Redesigning a minibinder against a mussel DUF1772 protein

The starting design was a 66-residue helical minibinder that lay with its second and third helices against a helical surface of the target, a DUF1772 domain-containing protein from Unionidae. All structures and binding outcomes here were predicted by computation, and none was measured experimentally.

Target sequence, possibly a single domain of the protein: MKSIALADALKLGAVGCTGLFAGNAMYINLVDIPSKINLDIKFLLASWKDAFHRAKKIQGSLVVLGAACGYGAYYFEVPSNKCKMYLIASTAFLSLWPYTILFMFPDIEKLCENDCLEKREESWIRDKIRAWNTKHMFRTVVSIASFGAFTFALWVHG

Starting binder sequence: DEAEELLEKAKRLLKKAKKLKKDGDKDGAGDTLAELTITLAALIWVDDDNDKEIFKIFVEAIATPA

Structure prediction before any mutation:
Amino acid sequence: MKSIALADALKLGAVGCTGLFAGNAMYINLVDIPSKINLDIKFLLASWKDAFHRAKKIQGSLVVLGAACGYGAYYFEVPSNKCKMYLIASTAFLSLWPYTILFMFPDIEKLCENDCLEKREESWIRDKIRAWNTKHMFRTVVSIASFGAFTFALWVHG
Amino acid sequence: DEAEELLEKAKRLLKKAKKLKKDGDKDGAGDTLAELTITLAALIWVDDDNDKEIFKIFVEAIATPA
Repeated sequence: MKSIALADALKLGAVGCTGLFAGNAMYINLVDIPSKINLDIKFLLASWKDAFHRAKKIQGSLVVLGAACGYGAYYFEVPSNKCKMYLIASTAFLSLWPYTILFMFPDIEKLCENDCLEKREESWIRDKIRAWNTKHMFRTVVSIASFGAFTFALWVHG
Repeated sequence: DEAEELLEKAKRLLKKAKKLKKDGDKDGAGDTLAELTITLAALIWVDDDNDKEIFKIFVEAIATPA
């Protein structure tokens, strides 16, 4: 019989998923976008679109898996040892999804249109990618906070 | 297509988990919710068009645990 309870394994999953999300998100904000924002617009837009679709798969999966792990860690813990921080951090991490739908998707949809280069000014496209990166910074900060909250809860409470 | 199949699977698993919870089978509901979670993650990987529906299913799933 494994000595690690299911709740304890799910706590580790929550830390792992939020840590991976936060690291990936930081790379996008601080490395990827700044390194390419001044490229010729054809290459910038193509690179941004490809990176966006790839990153969406990874980061979307991490939100689902990480939030499920955090809620599961709370749910499967014995009543005398439940820690609400797993619930709070899971909710903060999950909130990234409605945030993206409400505040980021309208501009994403415009940038991903097949005729974007034909109907949009170069400066408009570049400014929208900058704005997207700024909104993405909010996702980065929240994911770091969730990662820190899960890690703190695990270290202090167990 | 693969995306449509996974979405239908997710809907069936959500319905199954709700039934198992209503019937008092917490272990079965928990196992079904785990399979649903993996199915939703796979669906995000293959499908760009159903983000709102996937989110709705996930929110209902986390509201279901015993």

On the binder's second helix, Thr37 touched target Ala68, Ala41 touched Leu65, Ile44 lay against Gly60, Val64 and Trp97, and Trp45 covered Lys57 and Ile58. On the third helix, Asp51 formed a salt bridge with target Lys56, while Lys52, Ile54, Phe55 and Phe58 met a largely nonpolar patch that included Val64, Leu94, Trp97, Pro98 and Ile101. Binder Ile62 and Pro65 reached target Tyr71 and Tyr75, respectively.

Each step made replacements in the binder and was compared with the parent sequence, meaning the best design up to that point.

Step 1. Phe55Val was predicted to impair binding. In the third helix, the phenylalanine ring had rested on target Leu94, Trp97 and Pro98, and with valine the binder could no longer be placed reliably. A short, branched side chain probably could not span this broad nonpolar surface. The starting design remained the parent sequence.

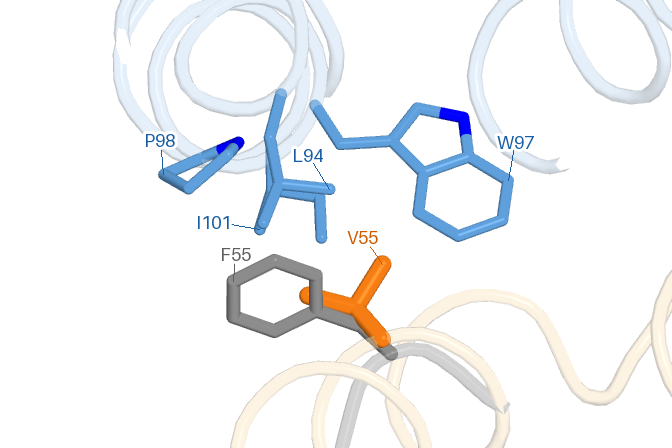
Phe55Val beside target Leu94, Trp97, Pro98 and Ile101, with the old side chain in gray, the new one in orange and target residues in blue. Throughout, dashed lines are the polar contacts of just the one model drawn; the text follows the consensus of the predictions, so the two can differ.

Step 2. Trp45Val made the modelled interaction weaker and was dropped. The tryptophan, on the second helix, had covered target Lys57 and Ile58, whereas the valine variant had no dependable bound position. An indole ring can shield both an isoleucine and the hydrocarbon stem of a lysine, and valine was presumably too small to do so.

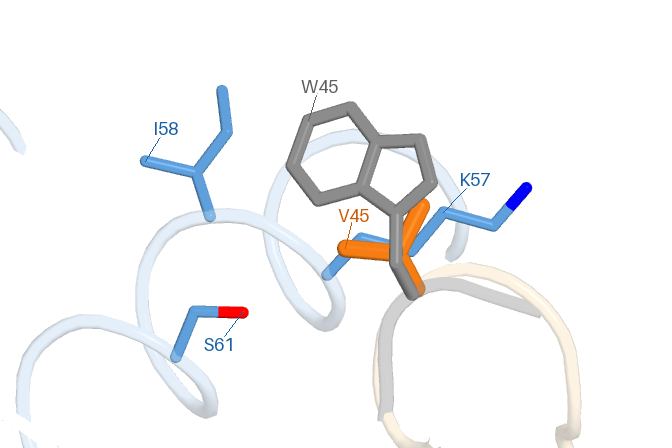
Trp45Val with target Lys57, Ile58 and Ser61.

Step 3. Ala10Ser/Phe58His came out ahead in the prediction and became the parent sequence. Position 10, in the first helix, made no lasting target contact in either form. Phe58 had touched target Val64, Ala67, Ala68 and Leu94; histidine kept only Val64 but added a hydrogen bond to its backbone. Binder Ile62 also gained contact with Leu94. The polar bond and repacking may have outweighed the lost ring contacts, though the two replacements were not tested separately.

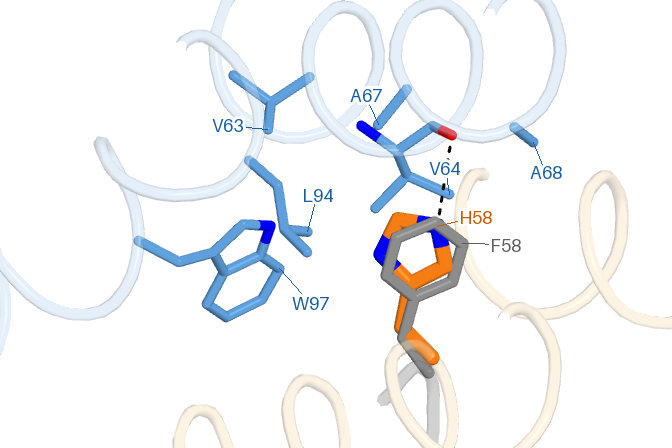
Phe58His with target Val64, Ala67, Ala68, Leu94 and Trp97.

Step 4. With Phe55Leu, predicted affinity decreased, and the parent sequence was kept. Leucine still touched target Trp97 and Pro98 but no longer reached Leu94, and binder Ile62 lost Leu94 as well. Together with step 1, this suggested that being nonpolar was not enough at position 55, and that the reach of the ring mattered.

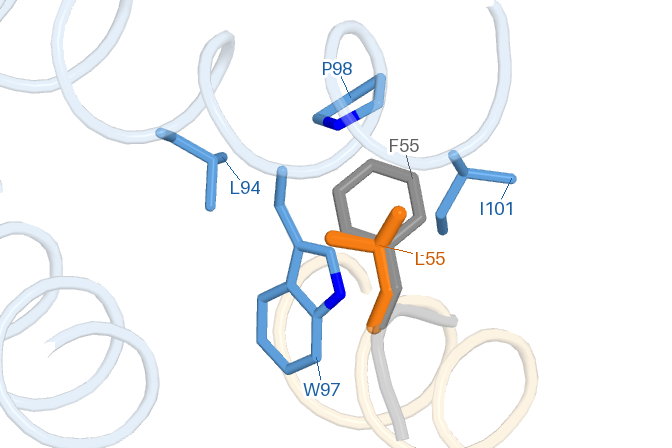
Phe55Leu with target Leu94, Trp97, Pro98 and Ile101.

Step 5. Ala41Gln/Ile44Val/Ile54Val was expected to be a much weaker binder and was discarded. Ala41 had sat against target Leu65, Ile44 against Gly60, Val64 and Trp97, and Ile54 against Trp97. Afterward the complex was too uncertain for contacts to be read. A long polar glutamine may have fitted poorly beside Leu65, but both isoleucines were shortened at the same time, so the cause stayed open.

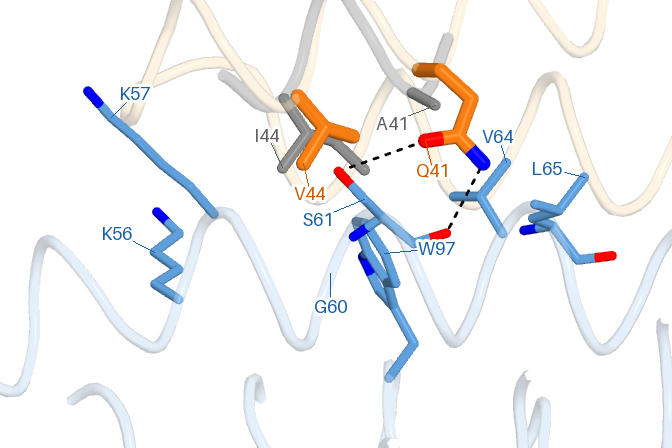
Ile44Val and Ala41Gln with target Gly60, Ser61, Val64, Leu65 and Trp97.

Step 6. Asp51Tyr made the modelled interaction stronger and was carried forward. The aspartate, in the third helix, had paired with target Lys56 and touched Phe105. Tyrosine gave up the salt bridge, lay against both Ile101 and Phe105, and hydrogen-bonded to Glu109. Binder His58 also gained a hydrogen bond to Trp97. A ring tipped with a hydroxyl seemed well suited to this spot, where nonpolar and charged target residues met.

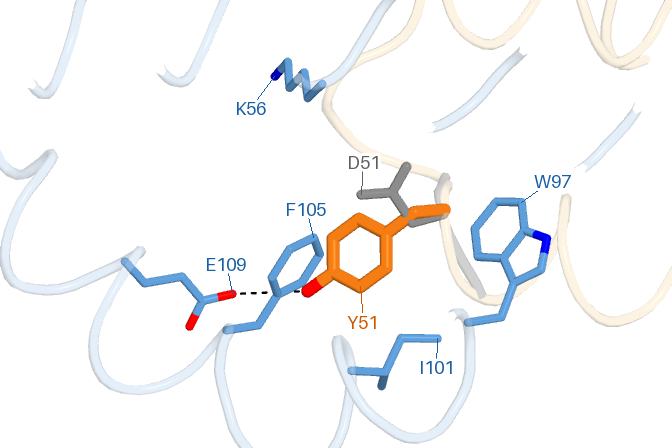
Asp51Tyr with target Lys56, Trp97, Ile101, Phe105 and Glu109.

Step 7. Gly30Arg/Ile62Val/Pro65Ala fell far behind in the prediction and was not kept. Gly30, in the second helix, had only grazed target Phe76, while Ile62 had touched Tyr71 and Leu94, and Pro65 had rested on Tyr75. The variant yielded no trustworthy complex. Trimming two neighboring contacts may have loosened the end of the third helix, but a contribution from the bulky arginine could not be excluded.

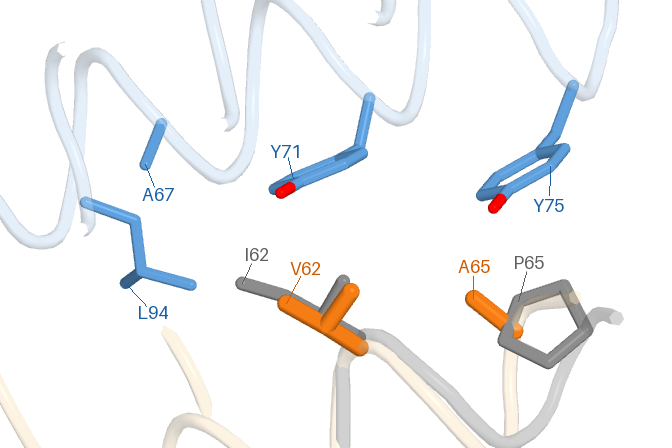
Ile62Val and Pro65Ala with target Ala67, Tyr71, Tyr75 and Leu94.

Step 8. Ile62Val alone left predicted affinity about the same, so the parent sequence stood. Valine kept target Tyr71 and exchanged Leu94 for Ala68, while binder His58 picked up Leu94. The neighboring side chain apparently compensated for the shorter one. This replacement by itself therefore did not account for step 7.

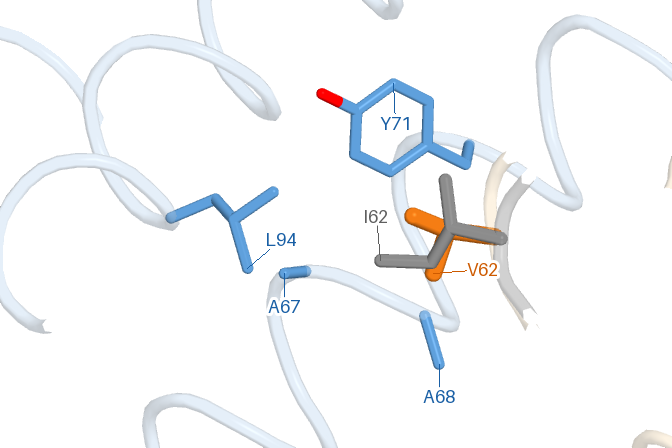
Ile62Val with target Ala67, Ala68, Tyr71 and Leu94.

Step 9. Asp47Ser/His58Phe/Ile62Val came out roughly level in the prediction and was not adopted. Position 47, in a loop, had no persistent target contact before or after. Phenylalanine traded the histidine's hydrogen bonds to target Val64 and Trp97 for packing across Val64, Ala67, Ala68 and Leu94, and Val62 touched only Tyr71. Binder Tyr51 swapped its bond to Glu109 for a backbone hydrogen bond with Trp97, and binder Ala66 left Tyr75. Gains and losses seemed to cancel.

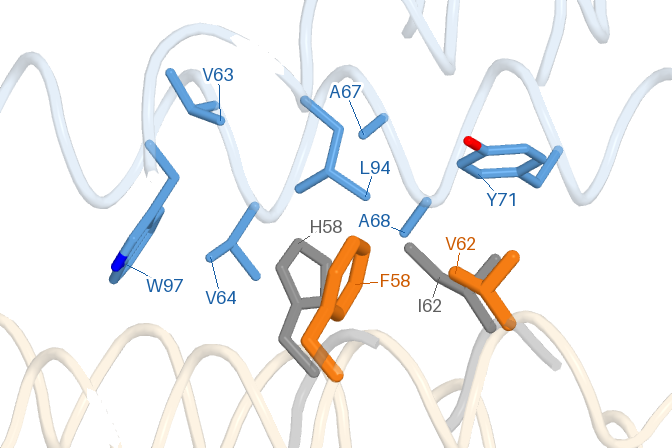
His58Phe and Ile62Val with target Val64, Ala67, Ala68, Tyr71, Leu94 and Trp97.

Step 10. Ile44Val/Pro65Ala was predicted to impair binding, leaving the parent sequence unchanged. Val44 held on to target Gly60 and Trp97 but lost Val64, and Ala65 only brushed Tyr75. Binder Ala41 gained a backbone hydrogen bond with target Ser61, yet the bonds from binder Trp45 to Ser61, Tyr51 to Glu109 and His58 to Trp97 all disappeared. Such scattered losses suggested a shift in how the binder was seated.

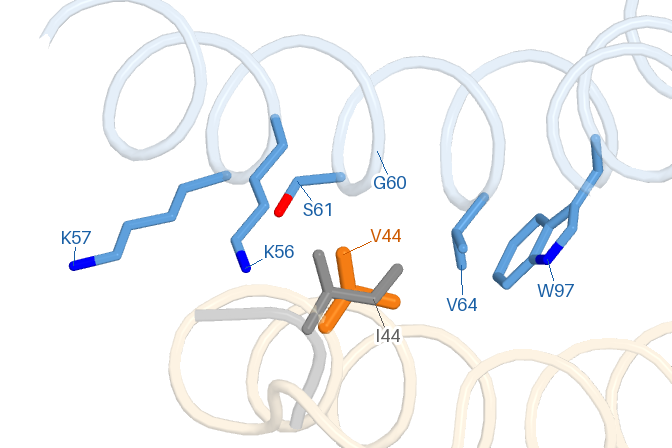
Ile44Val with target Gly60, Ser61, Val64 and Trp97.

Step 11. Gly30Arg/His58Phe/Pro65Ala was predicted to improve binding and became the parent sequence. Arginine reached target Leu6 and Phe76, where glycine had offered almost nothing, and Phe58 again spread over Val64, Ala67, Ala68 and Leu94 in place of the histidine's hydrogen bonds. Ala65 made only faint contact with Tyr75. Binder Thr37 lost target Leu65, and the Trp45 bond to Ser61 and Tyr51 bond to Glu109 were gone. Broader packing plausibly outweighed these losses, though no single replacement could be credited. Gly30Arg and Pro65Ala had also appeared in step 7, so the residues at 58 and 62 seemed to affect how they fared.

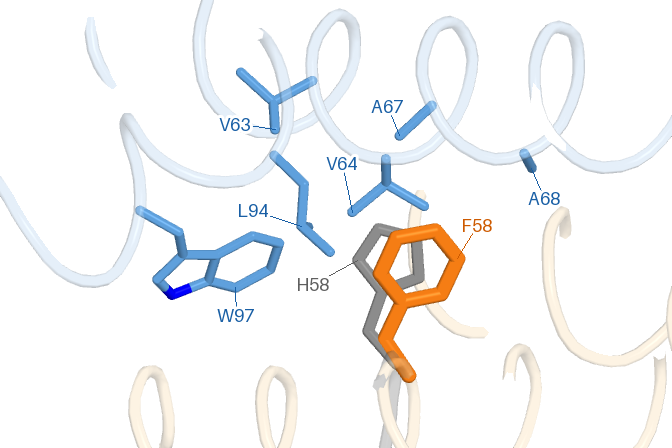
His58Phe with target Val64, Ala67, Ala68, Leu94 and Trp97.

Step 12. With Ile44Val alone, predicted affinity increased, and the replacement was kept. As in step 10, valine retained target Gly60 and Trp97 and let go of Val64, while binder Ala41 gained a backbone hydrogen bond with Ser61. This time Ala41 also took up Val64 and binder Phe58 reached Trp97, although Arg30 lost Leu6. The smaller side chain may have let its neighbors settle closer, a benefit not seen in steps 5 and 10, where position 58 was histidine and other replacements came along.

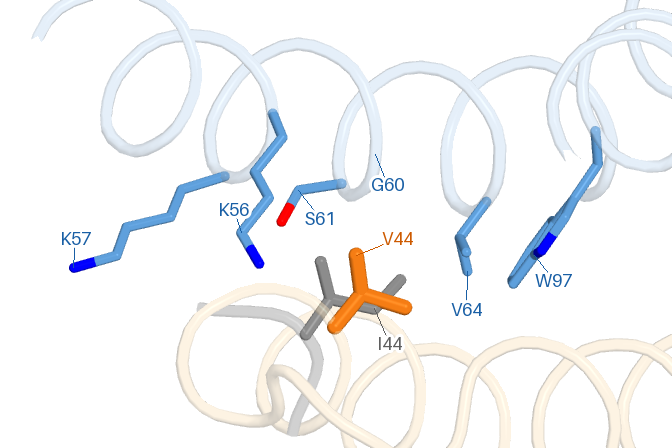
Ile44Val with target Lys56, Lys57, Gly60, Ser61, Val64 and Trp97.

Step 13. Leu40Glu came out behind in the prediction and was set aside. Both side chains at this second-helix position made only glancing contact with target Val64. Binder Arg30 regained Leu6, while Tyr51 lost its backbone hydrogen bond with Trp97. The contacts explained little, but a charge beside a nonpolar surface may have been costly, or the leucine may have supported the binder's own fold.

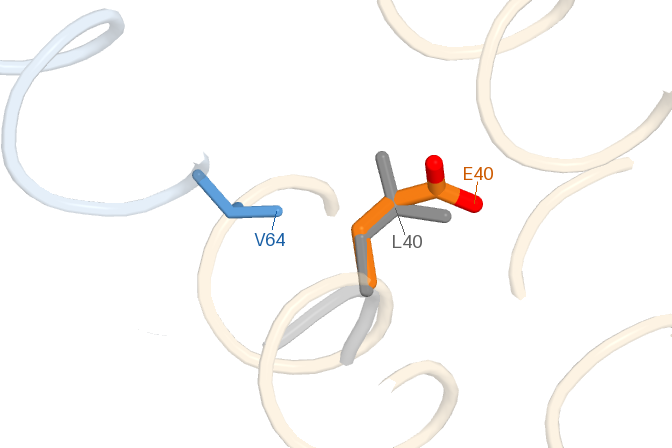
Leu40Glu with target Val64.

Step 14. Asp31Asn/Ile62Val made the modelled interaction far weaker and was not carried forward. Position 31, in the second helix, had no stable target contact either way, and valine touched target Tyr71 as isoleucine had. Binder Ala41 lost Val64 and Phe58 lost Trp97, both gains from step 12. These modest changes did not explain so large a drop. Ile62Val had been neutral in step 8, but in a different parent sequence, so neither replacement could be singled out.

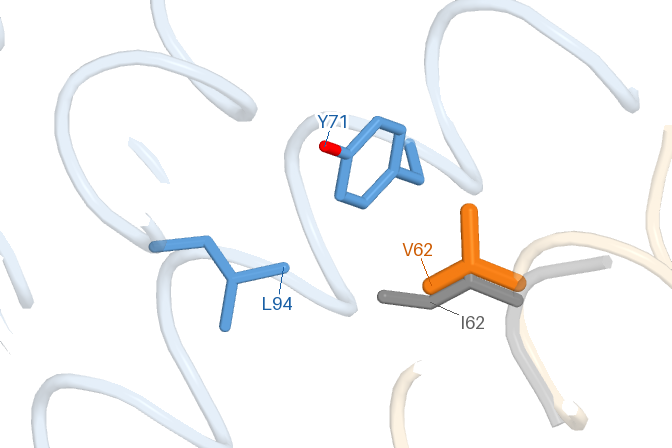
Ile62Val with target Tyr71 and Leu94.

Step 15. Ala41Glu caused a large decrease in predicted affinity, and the parent sequence was retained. Alanine had nestled against target Val64 and Leu65, with a backbone hydrogen bond to Ser61. With glutamate, no reliable binding arrangement emerged. Burying a carboxylate among nonpolar side chains strips it of water, which probably made it a poor fit here, and the glutamine in step 5 may have had a similar problem.

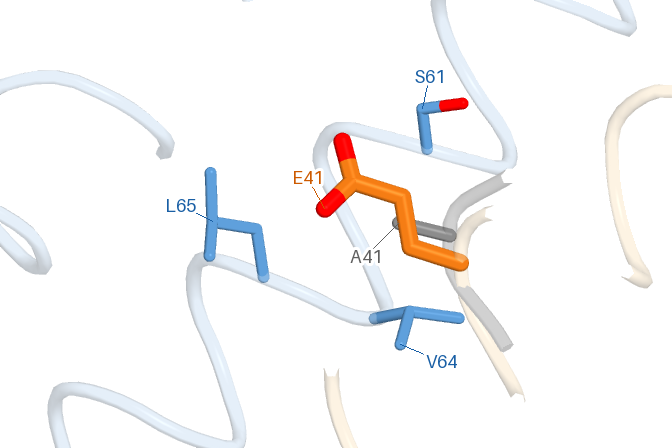
Ala41Glu with target Ser61, Val64 and Leu65.

Step 16. Ala41Ile/Ile54Val/Phe55Glu was expected to be a weaker binder and was not kept. Ile41 touched target Ser61, Val64 and Leu65 without the backbone hydrogen bond, and Val54 stayed on Trp97. Glu55 kept Trp97 and Pro98 but, like leucine earlier, missed Leu94. Binder Phe58 lost Trp97, while Tyr51 gained packing there, Arg30 regained Leu6 and Trp45 bonded to Ser61 again. Losing the ring at 55 was a plausible cause, though not an isolated one. The complex remained well defined, hinting that position 41 tolerated nonpolar bulk better than polarity.

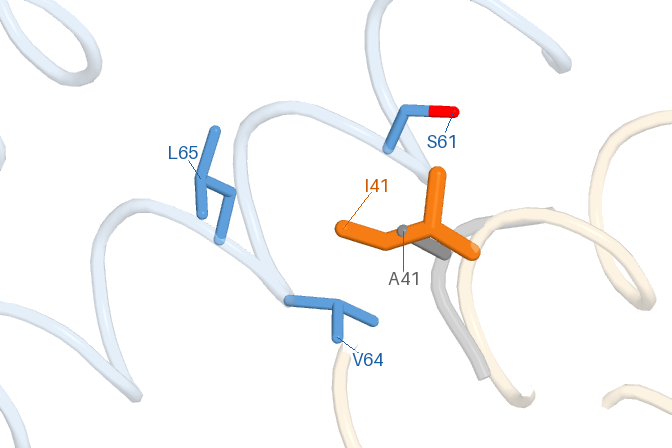
Ala41Ile with target Ser61, Val64 and Leu65.

The best design overall was the one from step 12, carrying Ala10Ser/Gly30Arg/Ile44Val/Asp51Tyr/Pro65Ala, with position 58 back at phenylalanine. It came out far ahead of the start in the prediction, and its interface was modelled with confidence. In it, target Lys56 formed a salt bridge with binder Asp48 and a hydrogen bond with Tyr51, and binder Ala66 lay against Tyr75.

Final binder sequence: DEAEELLEKSKRLLKKAKKLKKDGDKDGARDTLAELTITLAALVWVDDDNYKEIFKIFVEAIATAA

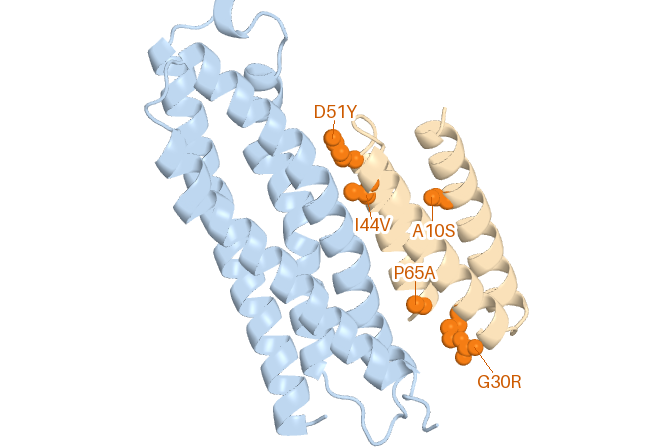
The whole final complex, with the target in pale blue, the binder in pale orange and side chains that differ from the start as orange spheres.

Against this target, the predictions favored large aromatic side chains on the binder: Trp45 over target Lys57 and Ile58, Phe55 across Leu94, Trp97 and Pro98, and Tyr51 beside Phe105 with polar partners in reach. Position 58, facing target Val64, accepted either phenylalanine or histidine. They favored a small nonpolar residue at 41 and, with Phe58 present, valine at 44 opposite target Gly60. Ile54 on target Trp97, Ile62 on Tyr71 and Arg30 on Phe76 extended the interface, though their individual value was less certain. The changes to avoid, by these predictions, were removing the rings at 45 or 55 and placing a negative charge at 40 or 41, next to target Val64. Shortening Ile62 was at best neutral and appeared in two large predicted losses, so isoleucine was the safer choice there.